# Shaping a nanobody against a DUF1036 protein

A tryptophan sits on a β-strand of our target, a DUF1036 domain-containing protein from a Hyphomicrobiales bacterium. What should a nanobody bring to the surface around it?

Target sequence: MAVSTAVAMNITVSGARAELSVCNDSKSRIAVAVGYKEGEVWVTEGWWNLQPDTCEPILQPPLDERFYYLFARDWDTGGDWGGATPMCTQTKVFTIRGVKDCVSRGFIRSGYSEIDTGDAKSWTVRLSPKSGPDG

Starting nanobody: QVQLVESGGGLVQAGGSLRLSCAASGYTLSDLTTGWFRQAPGKEREGVAAMSPDEDIILYADSVKGRFTISRDKGKNTVYLQMDSLKPEDTATYYCAARRTSRYASYPYQWGQGTQVTVSS

Structure prediction before any mutation:
Amino acid sequence: MAVSTAVAMNITVSGARAELSVCNDSKSRIAVAVGYKEGEVWVTEGWWNLQPDTCEPILQPPLDERFYYLFARDWDTGGDWGGATPMCTQTKVFTIRGVKDCVSRGFIRSGYSEIDTGDAKSWTVRLSPKSGPDG
Amino acid sequence: QVQLVESGGGLVQAGGSLRLSCAASGYTLSDLTTGWFRQAPGKEREGVAAMSPDEDIILYADSVKGRFTISRDKGKNTVYLQMDSLKPEDTATYYCAARRTSRYASYPYQWGQGTQVTVSS
């Protein structure tokens, strides 16, 4: 019968559980940090540790912003995934409010990559091994 | 300024495949975040897939994950969207987009003209 399964009506559901997942497509153990806006303040948070070939939800609903930031470190090879947006990290597990003056506050300035969700409800970010010179 | 030109759209039956291309001129794609958006009639434009400048951070909307693959050829300054297992719900105009790395979401996208994809039952 009918139902509501929400699917049908789902309901619902997907929207209520919108999340940002990260998949580790490398063969290394990695640690992920994320940046997000909470109110008017940018916050960075780490670390989520992901085994090779696994996917994990990283940010829990509700995900009301369009832009998120991501940095990840390869524990086995020492490389990283990031970009040109400076935000803070530190070596131990952290939640850091504010993205200015990381070093003078005792943190590390790390380059995060911007993730534009484009207003879709749920997203998956894949972290692939770096491409060769030709890309 | 960047100019982006999409091609490869068309009509295809459900379950089929298409490959969209987006050729860039005026700037190299290797310095830009690039991606694909789509807009169906009566709906707002939504993101589909995106790729970081280093190509190692790749984003997919969950509605297309596992079916669509974004890739890029730096030598041809071209970004691609391989679309497999197409569904009627994928019918839309697909737009290529590029932007410089944002400093907290401040840079505007540069957009292509769009290419139509129509998936029939």

All structures here are models, and every verdict on binding is a prediction drawn from them. Numbering runs sequentially along each chain, without an antibody scheme.

That tryptophan is the target's Trp123. The binder's CDR2 and adjoining framework pair with its strand, while CDR3 reaches toward the target's Trp42 and Met87. Each round modifies the parent, the best design so far.

## I57M

Is the I57M variant worse than its parent? Yes, its predicted binding is far worse. The binder's Ile57 in CDR2 rests against the target's Trp81, Gly82 and Leu127, whereas the methionine variant finds no reliable placement. A compact, branched side chain may suit this spot better than a long, flexible one. Ile57 stays.

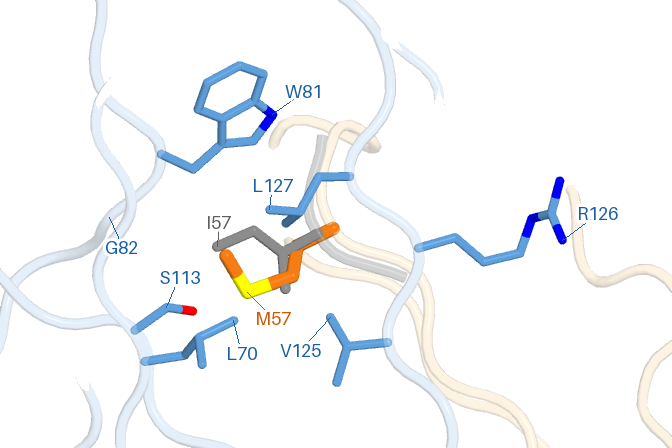
I57M near the target's Trp81, Gly82 and Leu127, with the old side chain gray, the new one orange and target residues blue. These views use one predicted model apiece and draw its polar contacts as dashes; the discussion ignores those that don't recur across predictions.

## S52N

Does S52N tend to improve binding or spoil it? The model says it improves it. The binder's Ser52 in CDR2 only grazes the target's Ser113, and asparagine brushes Gly82 as well. Such faint contacts hardly explain the gain, but Asn52 joins the parent.

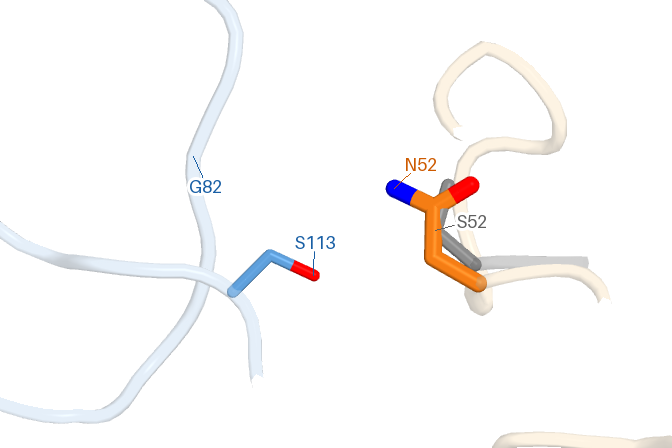
S52N beside the target's Gly82 and Ser113.

## I58T

Would I58T be a gain or a loss? A predicted gain, and we keep it. Either residue at this CDR2 position makes a backbone-to-backbone hydrogen bond with the target's Arg126. Threonine may preserve the strand's shape while exposing less hydrophobic surface, though the contacts cannot tell us.

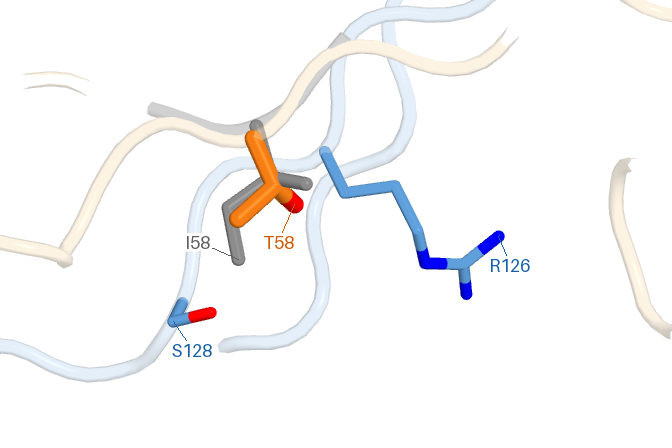
I58T with the target's Arg126 and Ser128.

## L59R, R99P, T101V and S102H

Do L59R, R99P, T101V and S102H together make a better binder? No, a far poorer one is predicted, with no dependable bound arrangement.

In the parent, CDR2's Leu59 lies against the target's Ile115, Trp123 and Val125. In CDR3, Arg99 forms a salt bridge with the target's Glu114, Thr101 grazes its Ala84, and Ser102 hydrogen-bonds to its Thr85 and Glu114. Putting charge on a hydrophobic patch or removing a salt bridge could each hurt, but we cannot separate the causes. All are discarded.

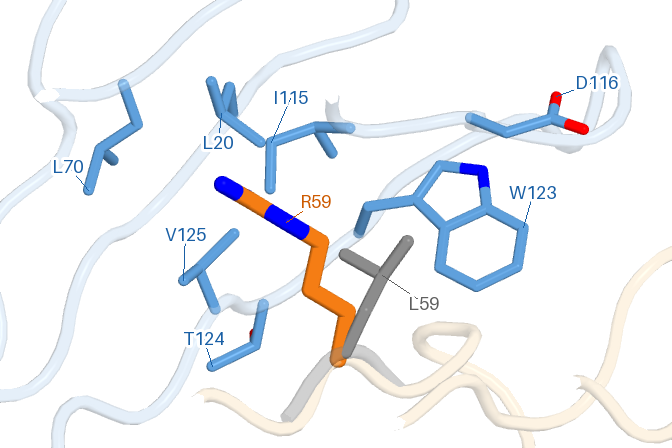
L59R, with the variant laid onto the parent's pose, near the target's Ile115, Trp123 and Val125.

## S102G

What happens to affinity with S102G? Predicted affinity rises. The binder gives up serine's hydrogen bonds, and glycine only skims the target's Ala84, Thr85 and Pro86.

Why might that help? Glycine may let CDR3 settle differently. The binder's Ser106 replaces Ala105 against the target's Phe67, and the binder's Arg103 leaves the target's Pro86 and similarly charged Arg109. Gly102 is carried forward.

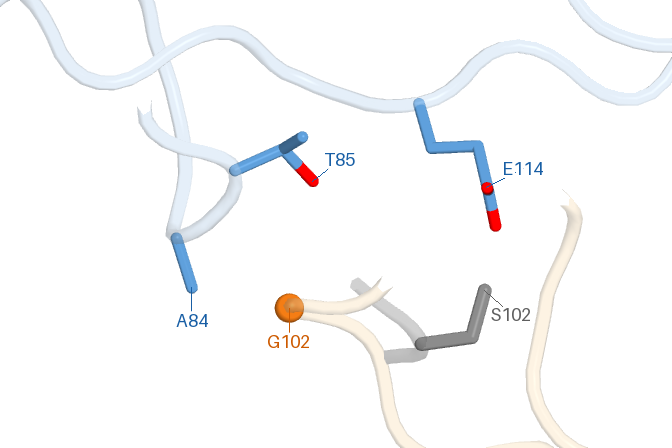
S102G near the target's Ala84, Thr85 and Glu114.

## D56N

Is the D56N variant worse than the parent? No, the two are predicted to be comparable. Asparagine at this CDR2 position loses the salt bridge to the target's Lys130 but still touches Lys130 and Trp81 and pairs with Ser128's backbone. New hydrogen bonds, from its own backbone to Trp81 and from the binder's Ala105 backbone to the target's Glu114, may compensate. The parent keeps Asp56.

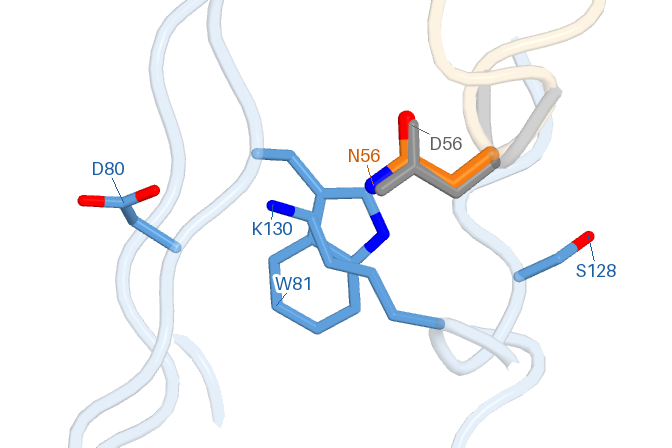
D56N among the target's Trp81, Ser128 and Lys130.

## Y104P

Does Y104P improve binding or spoil it? We expect it to spoil it. The binder's Tyr104 in CDR3 nestles among the target's Trp42, Thr85, Pro86, Met87 and Val99, hydrogen-bonding to Pro86's backbone. Proline rests on the target's Phe67 instead, and the binder's Ala61 loses contact with the target's Trp123. Proline probably lacks the reach to fill this pocket, so tyrosine stays.

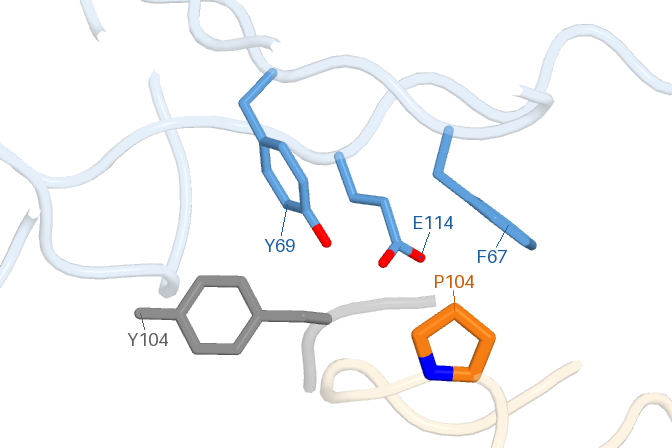
Y104P, with the old binder laid onto the new pose, near the target's Phe67, Tyr69 and Glu114.

## L59Y, R99K, A105G and S106G

Would L59Y, R99K, A105G and S106G together be a gain or a loss? A computed gain, and this becomes the parent.

The binder's Tyr59 keeps leucine's hydrophobic contacts and adds a hydrogen bond to the backbone of the target's Asp116. Lys99 forms salt bridges with both Glu114 and Asp116, although it nears the target's positive Arg66. In CDR3, the backbones of Gly105 and Arg103 now hydrogen-bond to the target's Tyr69.

There are costs. Gly106 gives up serine's packing on the target's Phe67 and backbone bond to Glu114, the binder's Tyr109 loses its bond to Asp116, and its Glu44 approaches the target's negative Asp119. This round alone cannot assign the credit.

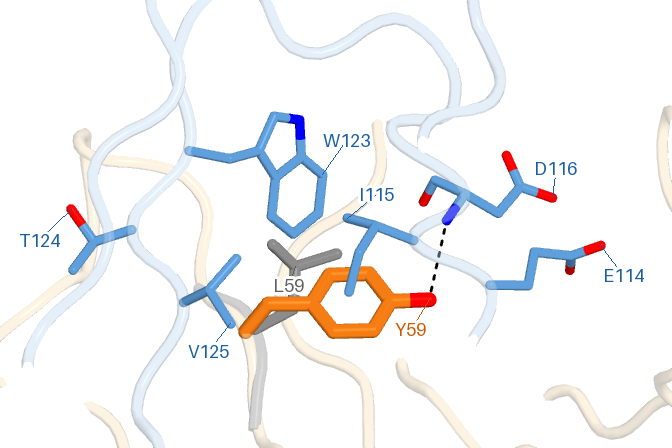
L59Y among the target's Ile115, Asp116, Trp123 and Val125.

## Y104S

Does Y104S make a better binder? No, it is predicted to be poorer. Serine touches the target's Trp42 but loses tyrosine's other pocket contacts and its hydrogen bond to Pro86. A hydroxyl apparently needs the ring to carry it into place. We keep Tyr104.

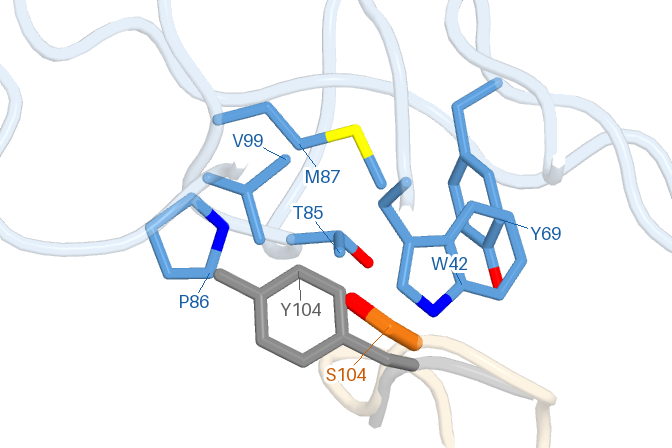
Y104S near the target's Trp42, Pro86, Met87 and Val99.

## Y59F

What does Y59F do to affinity? Modelled affinity falls. Phenylalanine still covers the target's Ile115, Trp123 and Val125 but cannot hydrogen-bond to Asp116's backbone. Since only the hydroxyl is removed, that bond probably matters. Tyr59 remains.

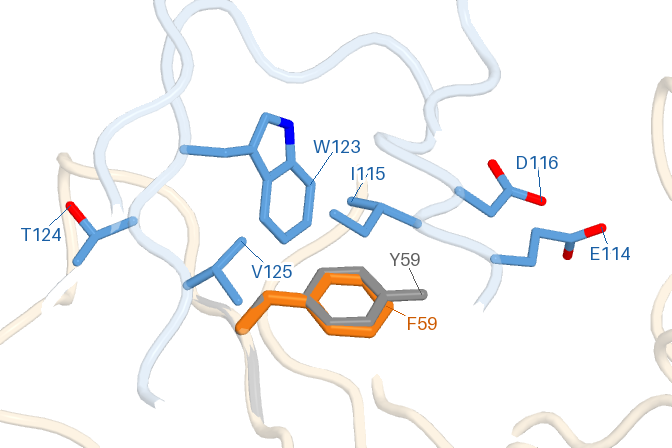
Y59F beside the target's Ile115, Asp116 and Trp123.

## N52S, D56G, Y59L and Y104L

Is a variant with N52S, D56G, Y59L and Y104L worse than the parent? Yes, by prediction, and it is set aside.

The binder's Ser52 no longer brushes the target's Gly82. Gly56 keeps its backbone pairing but loses the target's Trp81 and Lys130, though the binder's Asp54 takes over the salt bridge. Leu59 loses the target's Val125 and Asp116. Leu104 touches the target's Trp42, Tyr69, Thr85 and Met87 but misses Pro86 and Val99. Any of these losses could contribute.

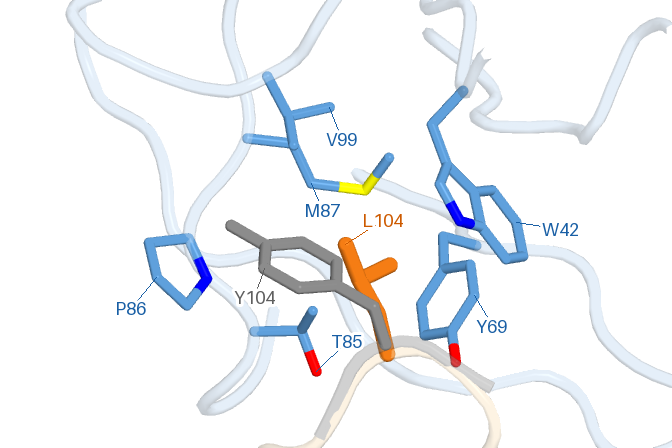
Y104L among the target's Trp42, Tyr69, Thr85 and Met87.

## G105W

Does G105W help binding or harm it? The model predicts great harm. Tryptophan keeps the backbone bond to the target's Tyr69 and even adds contacts with Lys37, Trp42 and Phe67. The contacts therefore do not explain the drop, although bulk may strain this part of CDR3. Gly105 stays.

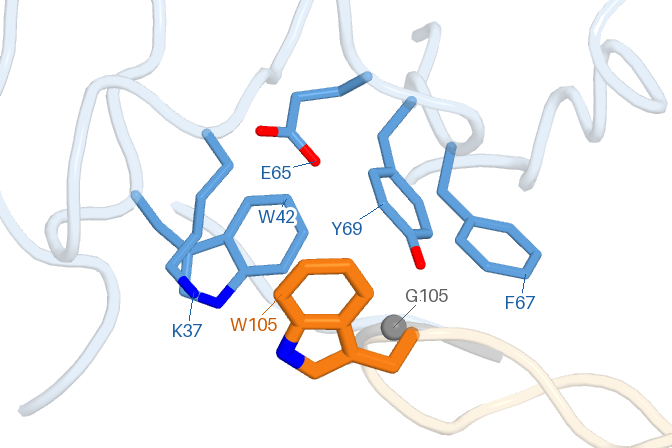
G105W near the target's Lys37, Trp42, Phe67 and Tyr69.

## G102L

Would G102L be a gain or a loss? A predicted loss. Glycine skims the target's Ala84, Thr85 and Pro86, while leucine makes no lasting contact, although the binder's Gly106 gains a backbone bond to the target's Glu114. Glycine has also outperformed serine here, which suggests the loop benefits from its small size or flexibility. We retain it.

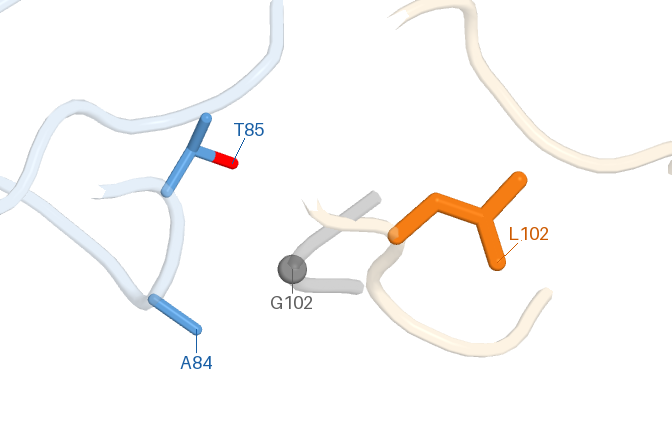
G102L beside the target's Ala84 and Thr85.

## G105L

Does G105L give a better binder? No, we expect a much poorer one. The backbone bond to the target's Tyr69 survives, but leucine adds no packing. The binder's Tyr104 stops packing against the target's Pro86, and its Lys99 against Asp116. As with tryptophan, a large side chain may distort the loop. The parent is unchanged.

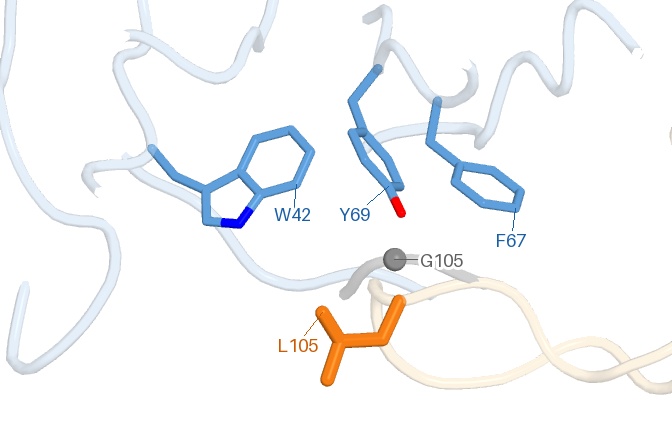
G105L near the target's Trp42, Phe67 and Tyr69.

## Y59K

What happens to affinity with Y59K? It is predicted to fall. Lysine keeps the bond to the target's Asp116 backbone, touches Trp123 and Val125, and gains a salt bridge with Asp119. Yet it loses Ile115, and new contacts elsewhere do not make up the difference. Taken with phenylalanine, this suggests the position needs both ring and hydroxyl. Tyr59 stays.

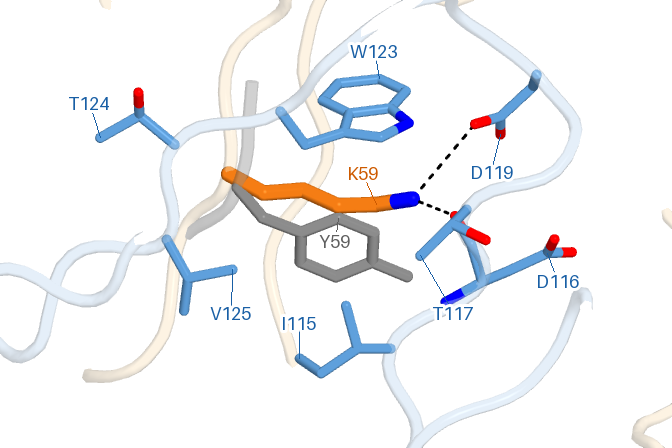
Y59K among the target's Ile115, Asp116, Asp119 and Trp123.

## What does this target want?

The best design carries S52N, I58T, L59Y, R99K, S102G, A105G and S106G. It is predicted to bind far better than the starting nanobody, through a confidently modelled interface.

Final nanobody: QVQLVESGGGLVQAGGSLRLSCAASGYTLSDLTTGWFRQAPGKEREGVAAMNPDEDITYYADSVKGRFTISRDKGKNTVYLQMDSLKPEDTATYYCAAKRTGRYGGYPYQWGQGTQVTVSS

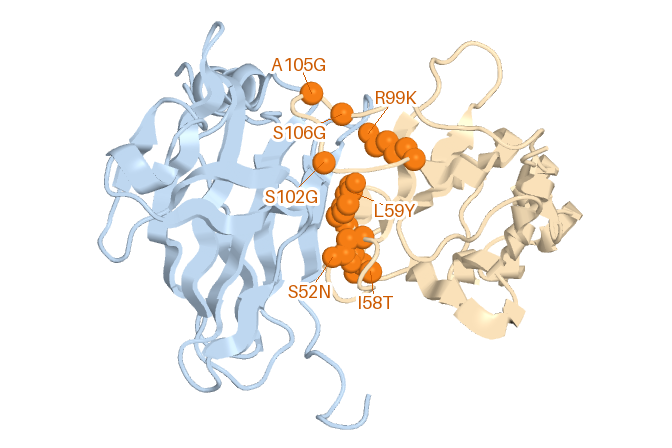
The final complex, with the target pale blue, the binder pale orange and side chains that differ from the start as orange spheres.

The predictions favor backbone pairing between the binder's Asp56, Thr58, Tyr60 and Asp62 and the target's stretch from Ser122 to Ser128. Alongside it, they favor branched Ile57 against the target's Trp81 and Leu127, and Asn52 over serine. The charge on the binder's Asp56 appears dispensable.

They also favor two binder tyrosines, each combining packing with a hydrogen bond to the target's backbone. Tyr59 covers the Trp123 patch and reaches Asp116, while Tyr104 fills the pocket by Trp42 and reaches Pro86. The binder's positive Lys99 plausibly suits the target's Glu114 and Asp116, though it is never tested alone.

Finally, the predictions favor glycine at binder positions 102 and 105. They argue against bulk at either, against methionine at 57, and against replacing either tyrosine with something that does only part of its job.